# Fitting a helical minibinder to the N-terminal domain of YvlB

A site that mixes exposed nonpolar side chains with charged loops poses two chemical problems. A binder must fit the nonpolar surface closely enough to exclude water, and it must leave nearby charges either solvated or paired. The target here, a YvlB N-terminal domain-containing protein from Oceanobacillus, presented such a site to an 83-residue minibinder.

Target sequence: MREDIRKIIESVKQGNLDVDEASQLIEALKTEPKSNNTADYLKKSLRIDIESATREDVHVKIPIKMVKTMLKLGSNLMDKIPASVHYSSEIDMNVVIHAIDNEIEGTIIEVDSNKGDVIVISIK

Starting binder sequence: SSESEREALEELFDRKLTAAIKEAKELAEEFEEVIERAEEDEDDEAFLLRLAALLQDLLSEIAEIIRFFKRYRELRREAEEDD

This is the structural model for those sequences.
Amino acid sequence: MREDIRKIIESVKQGNLDVDEASQLIEALKTEPKSNNTADYLKKSLRIDIESATREDVHVKIPIKMVKTMLKLGSNLMDKIPASVHYSSEIDMNVVIHAIDNEIEGTIIEVDSNKGDVIVISIK
Amino acid sequence: SSESEREALEELFDRKLTAAIKEAKELAEEFEEVIERAEEDEDDEAFLLRLAALLQDLLSEIAEIIRFFKRYRELRREAEEDD
């Protein structure tokens, strides 16, 4: 079993990922996880898209190079955040951080509310 | 009664989700404004720290929205099993 898949399964067992999150991340890993060199990956962007039939839409595009720099700086700031936020943020952010650490591209997270709201987090 | 409780829960969920998405949009707009204005001083430490803080707030809000999606699914599944 691939080490990255093993880590995903372990996170589900520990309650840090749910089955749907794990499935999406494993699906992303089944796509050729590293088709480009590291320099080409740094030119890609982290995209966060929230589409809603009845609410506002959110669209964010951030270069991966900038995300990695900010995550280094931000990790010191996250240590100062209350435990309640830590618990929630670590579960969802671990998926994104793991994807970036493994230079995975494509759709990383796709979640819907079943009420016409969809969140897509991707690296393209 | 069960239907009435389900409707009240959905209303609360809708209000909280709407507020969370609105906050995420405001953070995203502020983030873009800071990046757009920083074309001259991308290497400034104070600027990078401001961007890191905004990114952290944005990602935390997105994570909260994802948790709302998951919590809603759980509550809906539980209500359907009770019916």

All structures were computed, and each outcome is a prediction drawn from scoring a modeled interface rather than a measurement.

In the starting model, binder helix 1 ran from target Arg55 and Lys115 to target Met66, while helix 2 ran back from target Leu73 to the loop around target Asp112. Each variant was compared with the parent sequence, meaning the best design up to that point. All substitutions were in the binder.

## Ala52Leu

Ala52, in helix 2, lay against Met70 in a target helix. Its replacement by leucine was predicted to be beneficial, and the variant became the parent sequence. Leu52 kept that contact as the binder shifted, bringing binder Phe31, Glu45 and Leu48 against target Val60, Leu73 and Met70, respectively. The larger side chain probably filled this nonpolar region better.

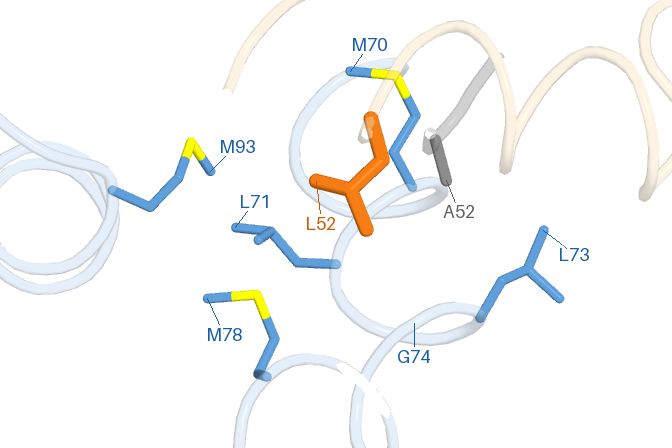
Ala52Leu near target Met70, Leu73 and Met93, with the old side chain gray, the new one orange and target residues blue. These views use one predicted model apiece and draw its polar contacts as dashes; some don't hold up in repeat predictions, and the text doesn't count them.

## Leu52Val

The new leucine, resting on target Met70, was shortened to valine. This variant ranked lower. Val52 touched target Met70 and Leu73, but the binder moved, and its Glu45, Leu48 and Leu49 lost contacts with that helix. A short, β-branched side chain may have seated its neighbors less well.

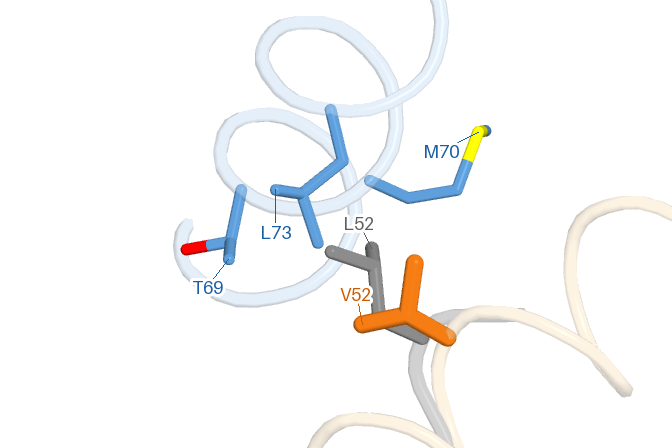
Leu52Val beside target Thr69, Met70 and Leu73, with the old binder superimposed on the new pose.

## Glu32Leu/Tyr72Val/Arg73Lys

Glu32, in helix 1, grazed the target strand at His59. In helix 2, Tyr72 rested on target Lys115, and Arg73 hydrogen-bonded to the backbone of target Asp112. The combination was predicted to be neutral and was not retained. Lys73 kept the hydrogen bond and added a salt bridge to Asp112, whereas Val72 scarcely reached Lys115, so gains and losses may have canceled.

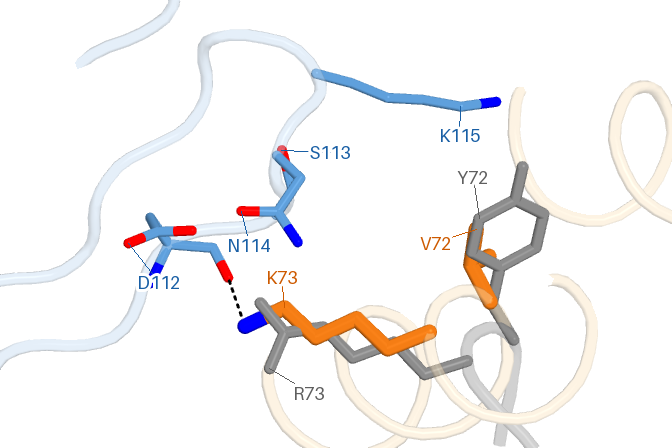
Arg73Lys and Tyr72Val beside target Asp112 through Lys115.

## Leu55Phe/Leu59Glu/Ala63Gly

Along helix 2, Leu55 contacted target Leu46, Ile62 and Met93, Leu59 met target Asp92 and Met93, and Ala63 brushed target Ile91. Predicted binding was weaker. Phe55 now lay on target Ile62 and Met70, and Glu59 kept only Met93. Possible costs included a carboxylate on a nonpolar surface and the poor helix propensity of glycine.

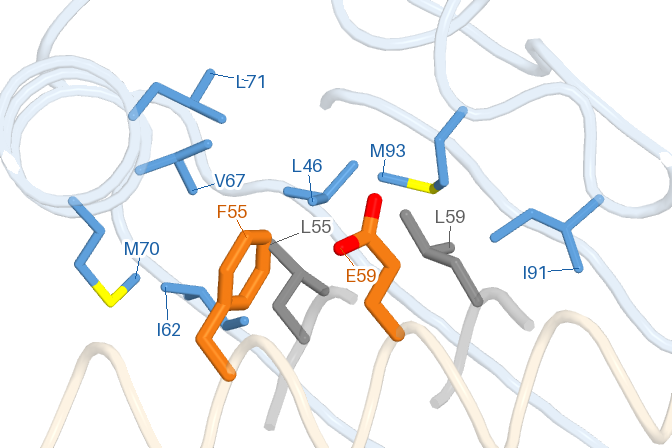
Leu55Phe and Leu59Glu among target Leu46, Ile62, Met70 and Met93.

## Leu59Trp/Ile65Met/Ile66Leu

Leu59 adjoined target Asp92 and Met93; farther along helix 2, Ile65 touched target Ile119, and Ile66 target Glu90 and Val111. The variant was inferior by the score. All three replacements found partners, including a hydrogen bond from Trp59 to target Tyr87, but binder Phe31, Leu48 and Leu55 lost contacts. Accommodating the indole may have disturbed packing elsewhere.

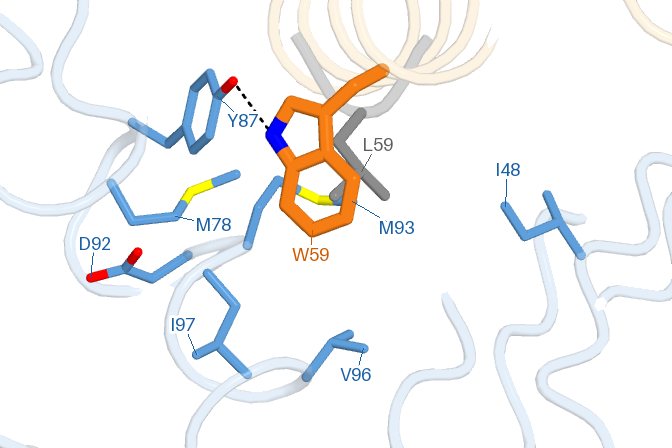
Leu59Trp near target Tyr87, Met93 and Val96.

## Leu49His/Leu52Phe/Gln56Phe

Leu49, Leu52 and Gln56 of helix 2 touched target Leu73, Met70 and Met93, respectively. The set was predicted to be deleterious. Phe52 spread across the target helix and Phe56 reached target Ile81, but His49 had no consistent partner. The binder also shifted, drawing its Lys25 off target Asp57 and Val58, which may have outweighed the aromatic contacts.

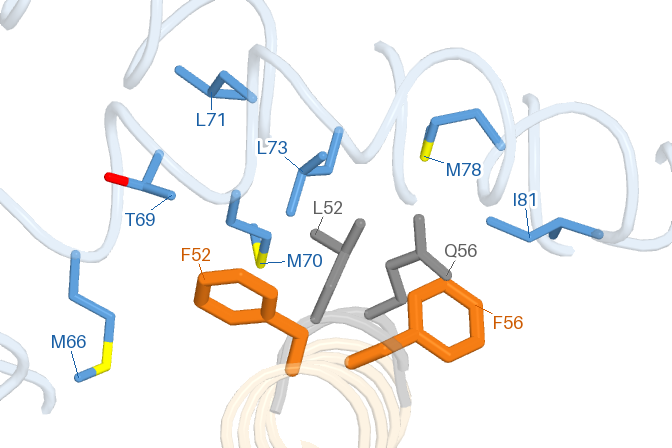
Leu52Phe and Gln56Phe near target Met66, Met70, Leu73 and Ile81.

## Lys25Glu/Leu49Arg/Leu58Arg

Lys25, in helix 1, lay along target Glu56 and Val58 and hydrogen-bonded to the Asp57 backbone. Leu49 covered target Leu73, and Leu58 target Ile48 and Val60. The variant ranked far lower, and the complex could not be modeled reliably. Repulsion from the acidic loop and the cost of burying arginine were both plausible causes.

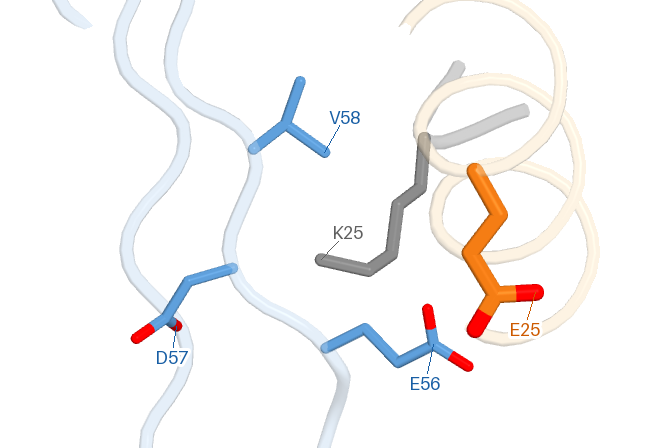
Lys25Glu beside target Glu56, Asp57 and Val58, with the variant overlaid on the earlier pose.

## Lys70Gln

Lys70, in helix 2, formed a salt bridge with target Glu90. Glutamine left predicted binding about the same, and the parent sequence was kept. Gln70 made no persistent target contact, suggesting that the ion pair had contributed little, as is common when water competes for the charges.

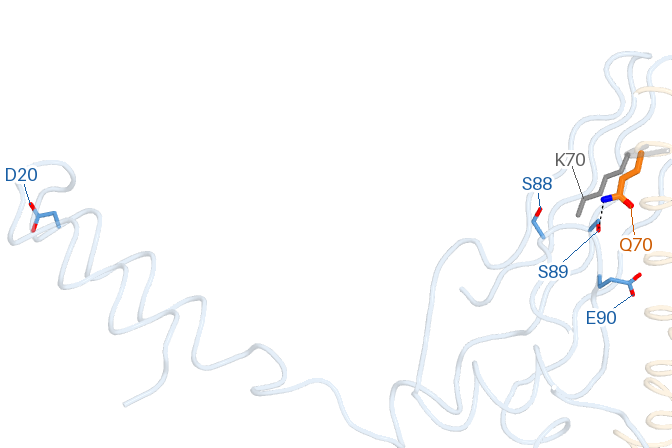
Lys70Gln near target Ser88, Ser89 and Glu90.

## Ala24Gly/Leu58Asp/Ile65Leu

Ala24, in helix 1, lightly touched target Ile50 and Val58. Leu58 sat on target Ile48 and Val60, and Ile65 on target Ile119, all strand residues. Predicted binding was much weaker, and no dependable arrangement emerged. As in the other variant with this result, position 58 had acquired a charge, which made it a suspect, although neither variant isolated it.

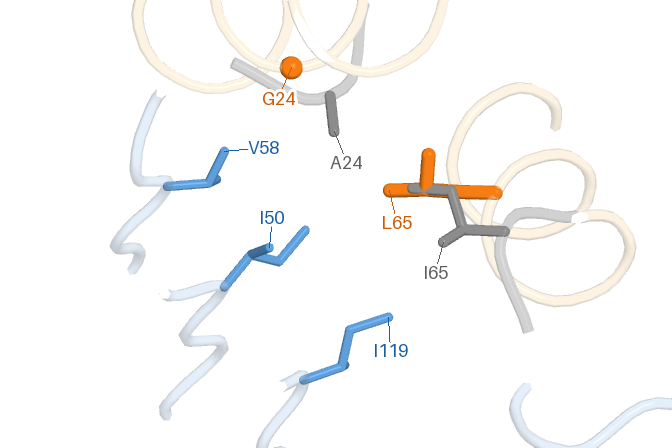
Ala24Gly and Ile65Leu near target Ile50, Val58 and Ile119, with the variant overlaid on the earlier pose.

## Thr18Val/Leu55Val/Lys70Tyr

Thr18, in helix 1, hydrogen-bonded to target Arg55, Leu55 lay among target Leu46, Ile62 and Met93, and Lys70 paired with target Glu90. Together the substitutions were predicted to be strongly deleterious. In the shifted complex, Val18 and Tyr70 hardly reached the target, and Val55 met target Met70 instead. Since Lys70 had appeared dispensable, the missing hydroxyl or shortened leucine seemed likelier causes, although tyrosine could have carried its own cost.

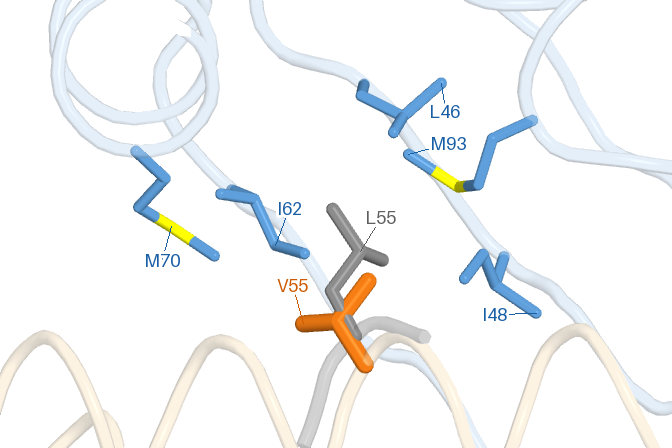
Leu55Val among target Leu46, Ile62, Met70 and Met93.

## Leu51Ile

Leu51, in helix 2, contacted target Met70. Its isomer ranked lower. Ile51 preserved the contact, but binder Phe31, Glu45 and Leu48 lost those gained with Ala52Leu. Branching close to the backbone may have altered how the helix sat.

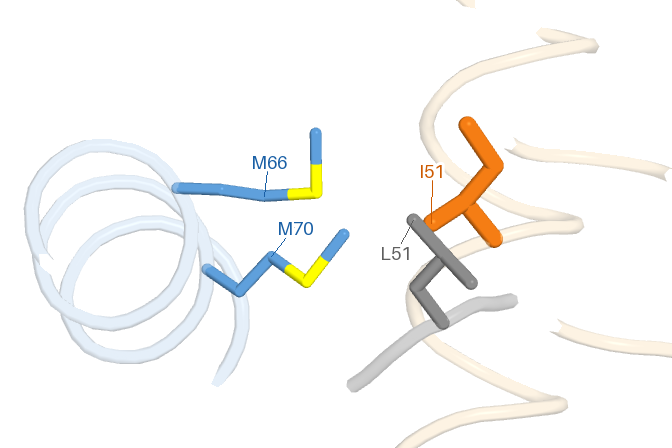
Leu51Ile beside target Met66 and Met70.

## Leu59Thr

Threonine replaced the leucine lying against target Asp92 and Met93. Predicted binding weakened. Thr59 retained only Met93, and the contacts gained with Ala52Leu again disappeared. A smaller, partly polar side chain probably covered this surface less well.

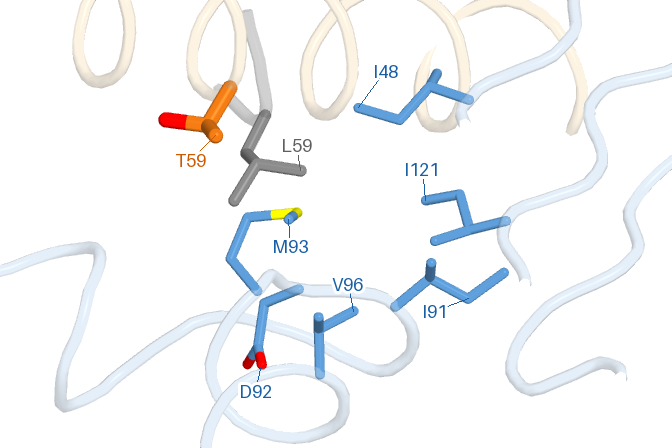
Leu59Thr near target Asp92, Met93 and Val96.

## Leu17Trp/Ile21Phe/Leu51Trp

In helix 1, Leu17 rested on target Arg55, and Ile21 on target Ile50 and Glu56; Leu51 met target Met70. The variant was far inferior by the score. The rings reached additional target residues, including Asp117 and Ile62, while binder Lys25 lost its hydrogen bond and binder Glu45 and Leu49 left target Leu73. Excess bulk was a possible cause, but the contacts did not explain so large a decline.

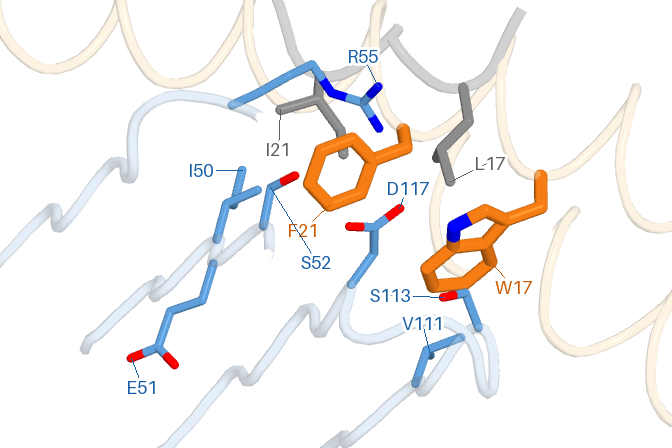
Ile21Phe and Leu17Trp near target Ile50, Arg55, Val111 and Asp117.

## Leu59Tyr

Leu59, the partner of target Asp92 and Met93, was next changed to tyrosine. The substitution was predicted to be deleterious. Tyr59 touched target Ile91 and Met93, but binder Phe31, Leu48 and Leu55 lost the same contacts as in the Trp59 variant. Taken with threonine, this suggested a preference for an aliphatic side chain of intermediate size.

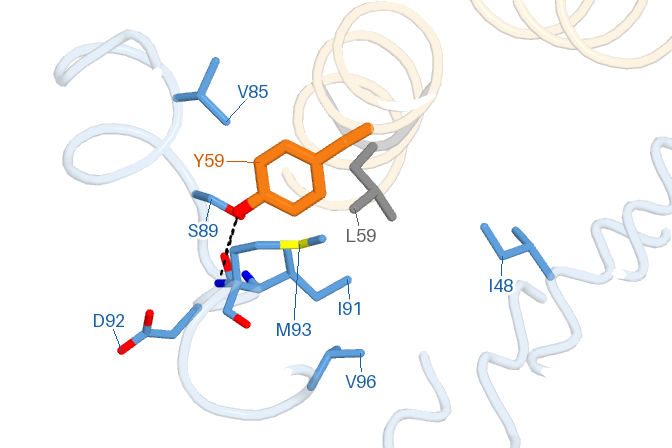
Leu59Tyr near target Ile91, Asp92 and Met93.

## Ile66Val

Ile66 touched target Glu90 and Val111. Shortening it by one carbon left the ranking essentially unchanged, and isoleucine was kept. Val66 still reached Val111, so the extra carbon apparently mattered little.

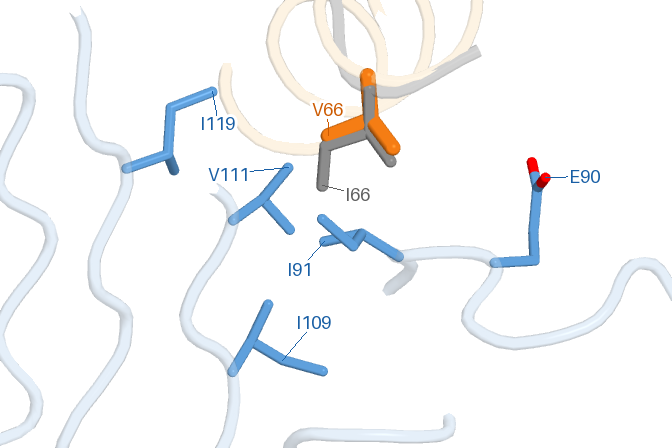
Ile66Val near target Glu90, Val111 and Ile119.

## Lys22Arg/Glu32Asn/Arg73Glu

In helix 1, Lys22 only grazed target Glu56, and Glu32 the target strand from His59 to Lys61. Arg73 hydrogen-bonded to the backbone of target Asp112. The variant ranked higher and became the parent sequence. Arg22 formed a salt bridge with Glu56 and Asn32 a hydrogen bond to the His59 backbone, while Glu73 made little contact. An amide suits exposed strand backbone, and the helix 1 gains may have outweighed the lost bond, but no substitution was tested alone.

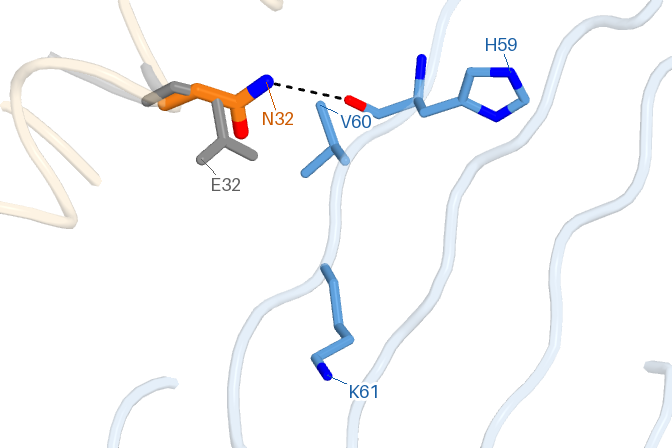
Glu32Asn beside target His59, Val60 and Lys61.

## Leu51Ala/Gln56Met/Phe69Ile

In helix 2, Leu51 touched target Met70, Gln56 met target Met78 and Met93, and Phe69 covered target Val111 through Ser113, Asp117 and Ile119. Predicted binding was stronger, and all three substitutions were carried forward. Met56 lay against target Ile81 and Met93, Ala51 scarcely reached Met70, and Ile69 kept Val111 and Ser113. Binder Lys25 gained a salt bridge to target Glu56. Methionine may have suited its nonpolar neighbors, and unbranched alanine may have let the helix settle where isoleucine had not; the contributions could not be separated.

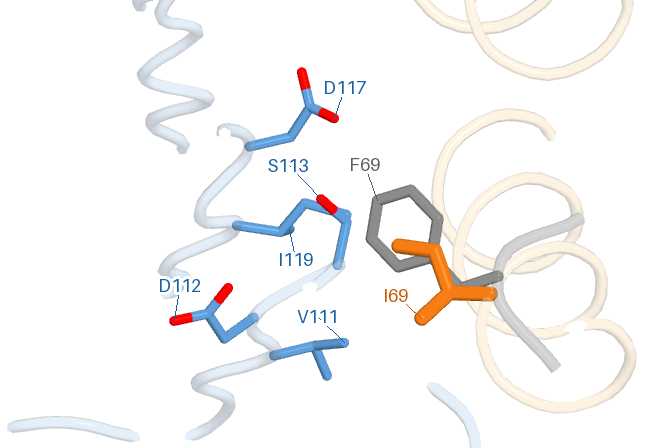
Phe69Ile near target Val111, Ser113, Asp117 and Ile119.

## The design carrying Lys22Arg/Glu32Asn/Leu51Ala/Ala52Leu/Gln56Met/Phe69Ile/Arg73Glu

This last variant was the best overall. It ranked far higher than the starting design, and its interface was predicted with confidence.

Final binder sequence: SSESEREALEELFDRKLTAAIREAKELAEEFNEVIERAEEDEDDEAFLLRALALLMDLLSEIAEIIRFIKRYEELRREAEEDD

In its model, binder Leu52 nestled among target Met70, Gly74, Leu77, Met78 and Met93. The hydrogen bond from binder Asn32 persisted, whereas the Arg22 salt bridge was no longer evident.

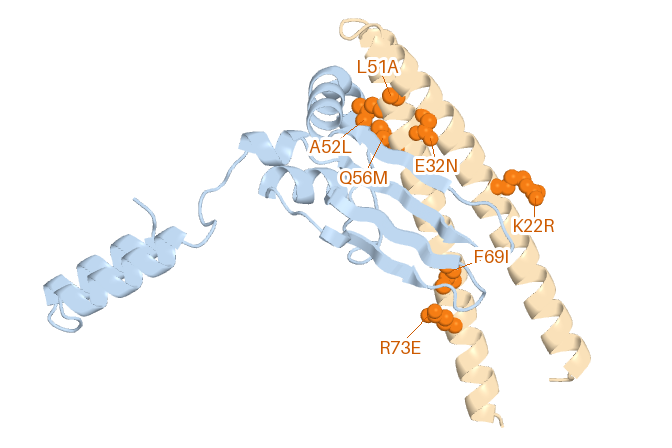
The final complex, with the target pale blue, the binder pale orange and side chains that differ from the start as orange spheres.

## What the target wants from a binder

The predictions favored an aliphatic face on helix 2, set against the target's methionines and nonpolar strands. Single substitutions supported leucine at binder positions 52 and 59. Combined substitutions gave less direct support to leucine at 55 and 58 and methionine at 56.

Polar contacts bordered this core in the favored model. Binder Glu10 and Asp14 paired with target Lys115, binder Asp14 and Thr18 engaged target Arg55, binder Lys25 paired with target Glu56, and binder Asn32 reached the backbone of target His59. Binder position 66 tolerated valine, and 70 tolerated glutamine.

The predictions disfavored β-branching at binder positions 51, 52 and 59, as well as variants that put charges on the nonpolar face or replaced its leucines with aromatic rings. Larger side chains often gained local contacts while others were lost, so the favored residues were those that let both helices fit the site together.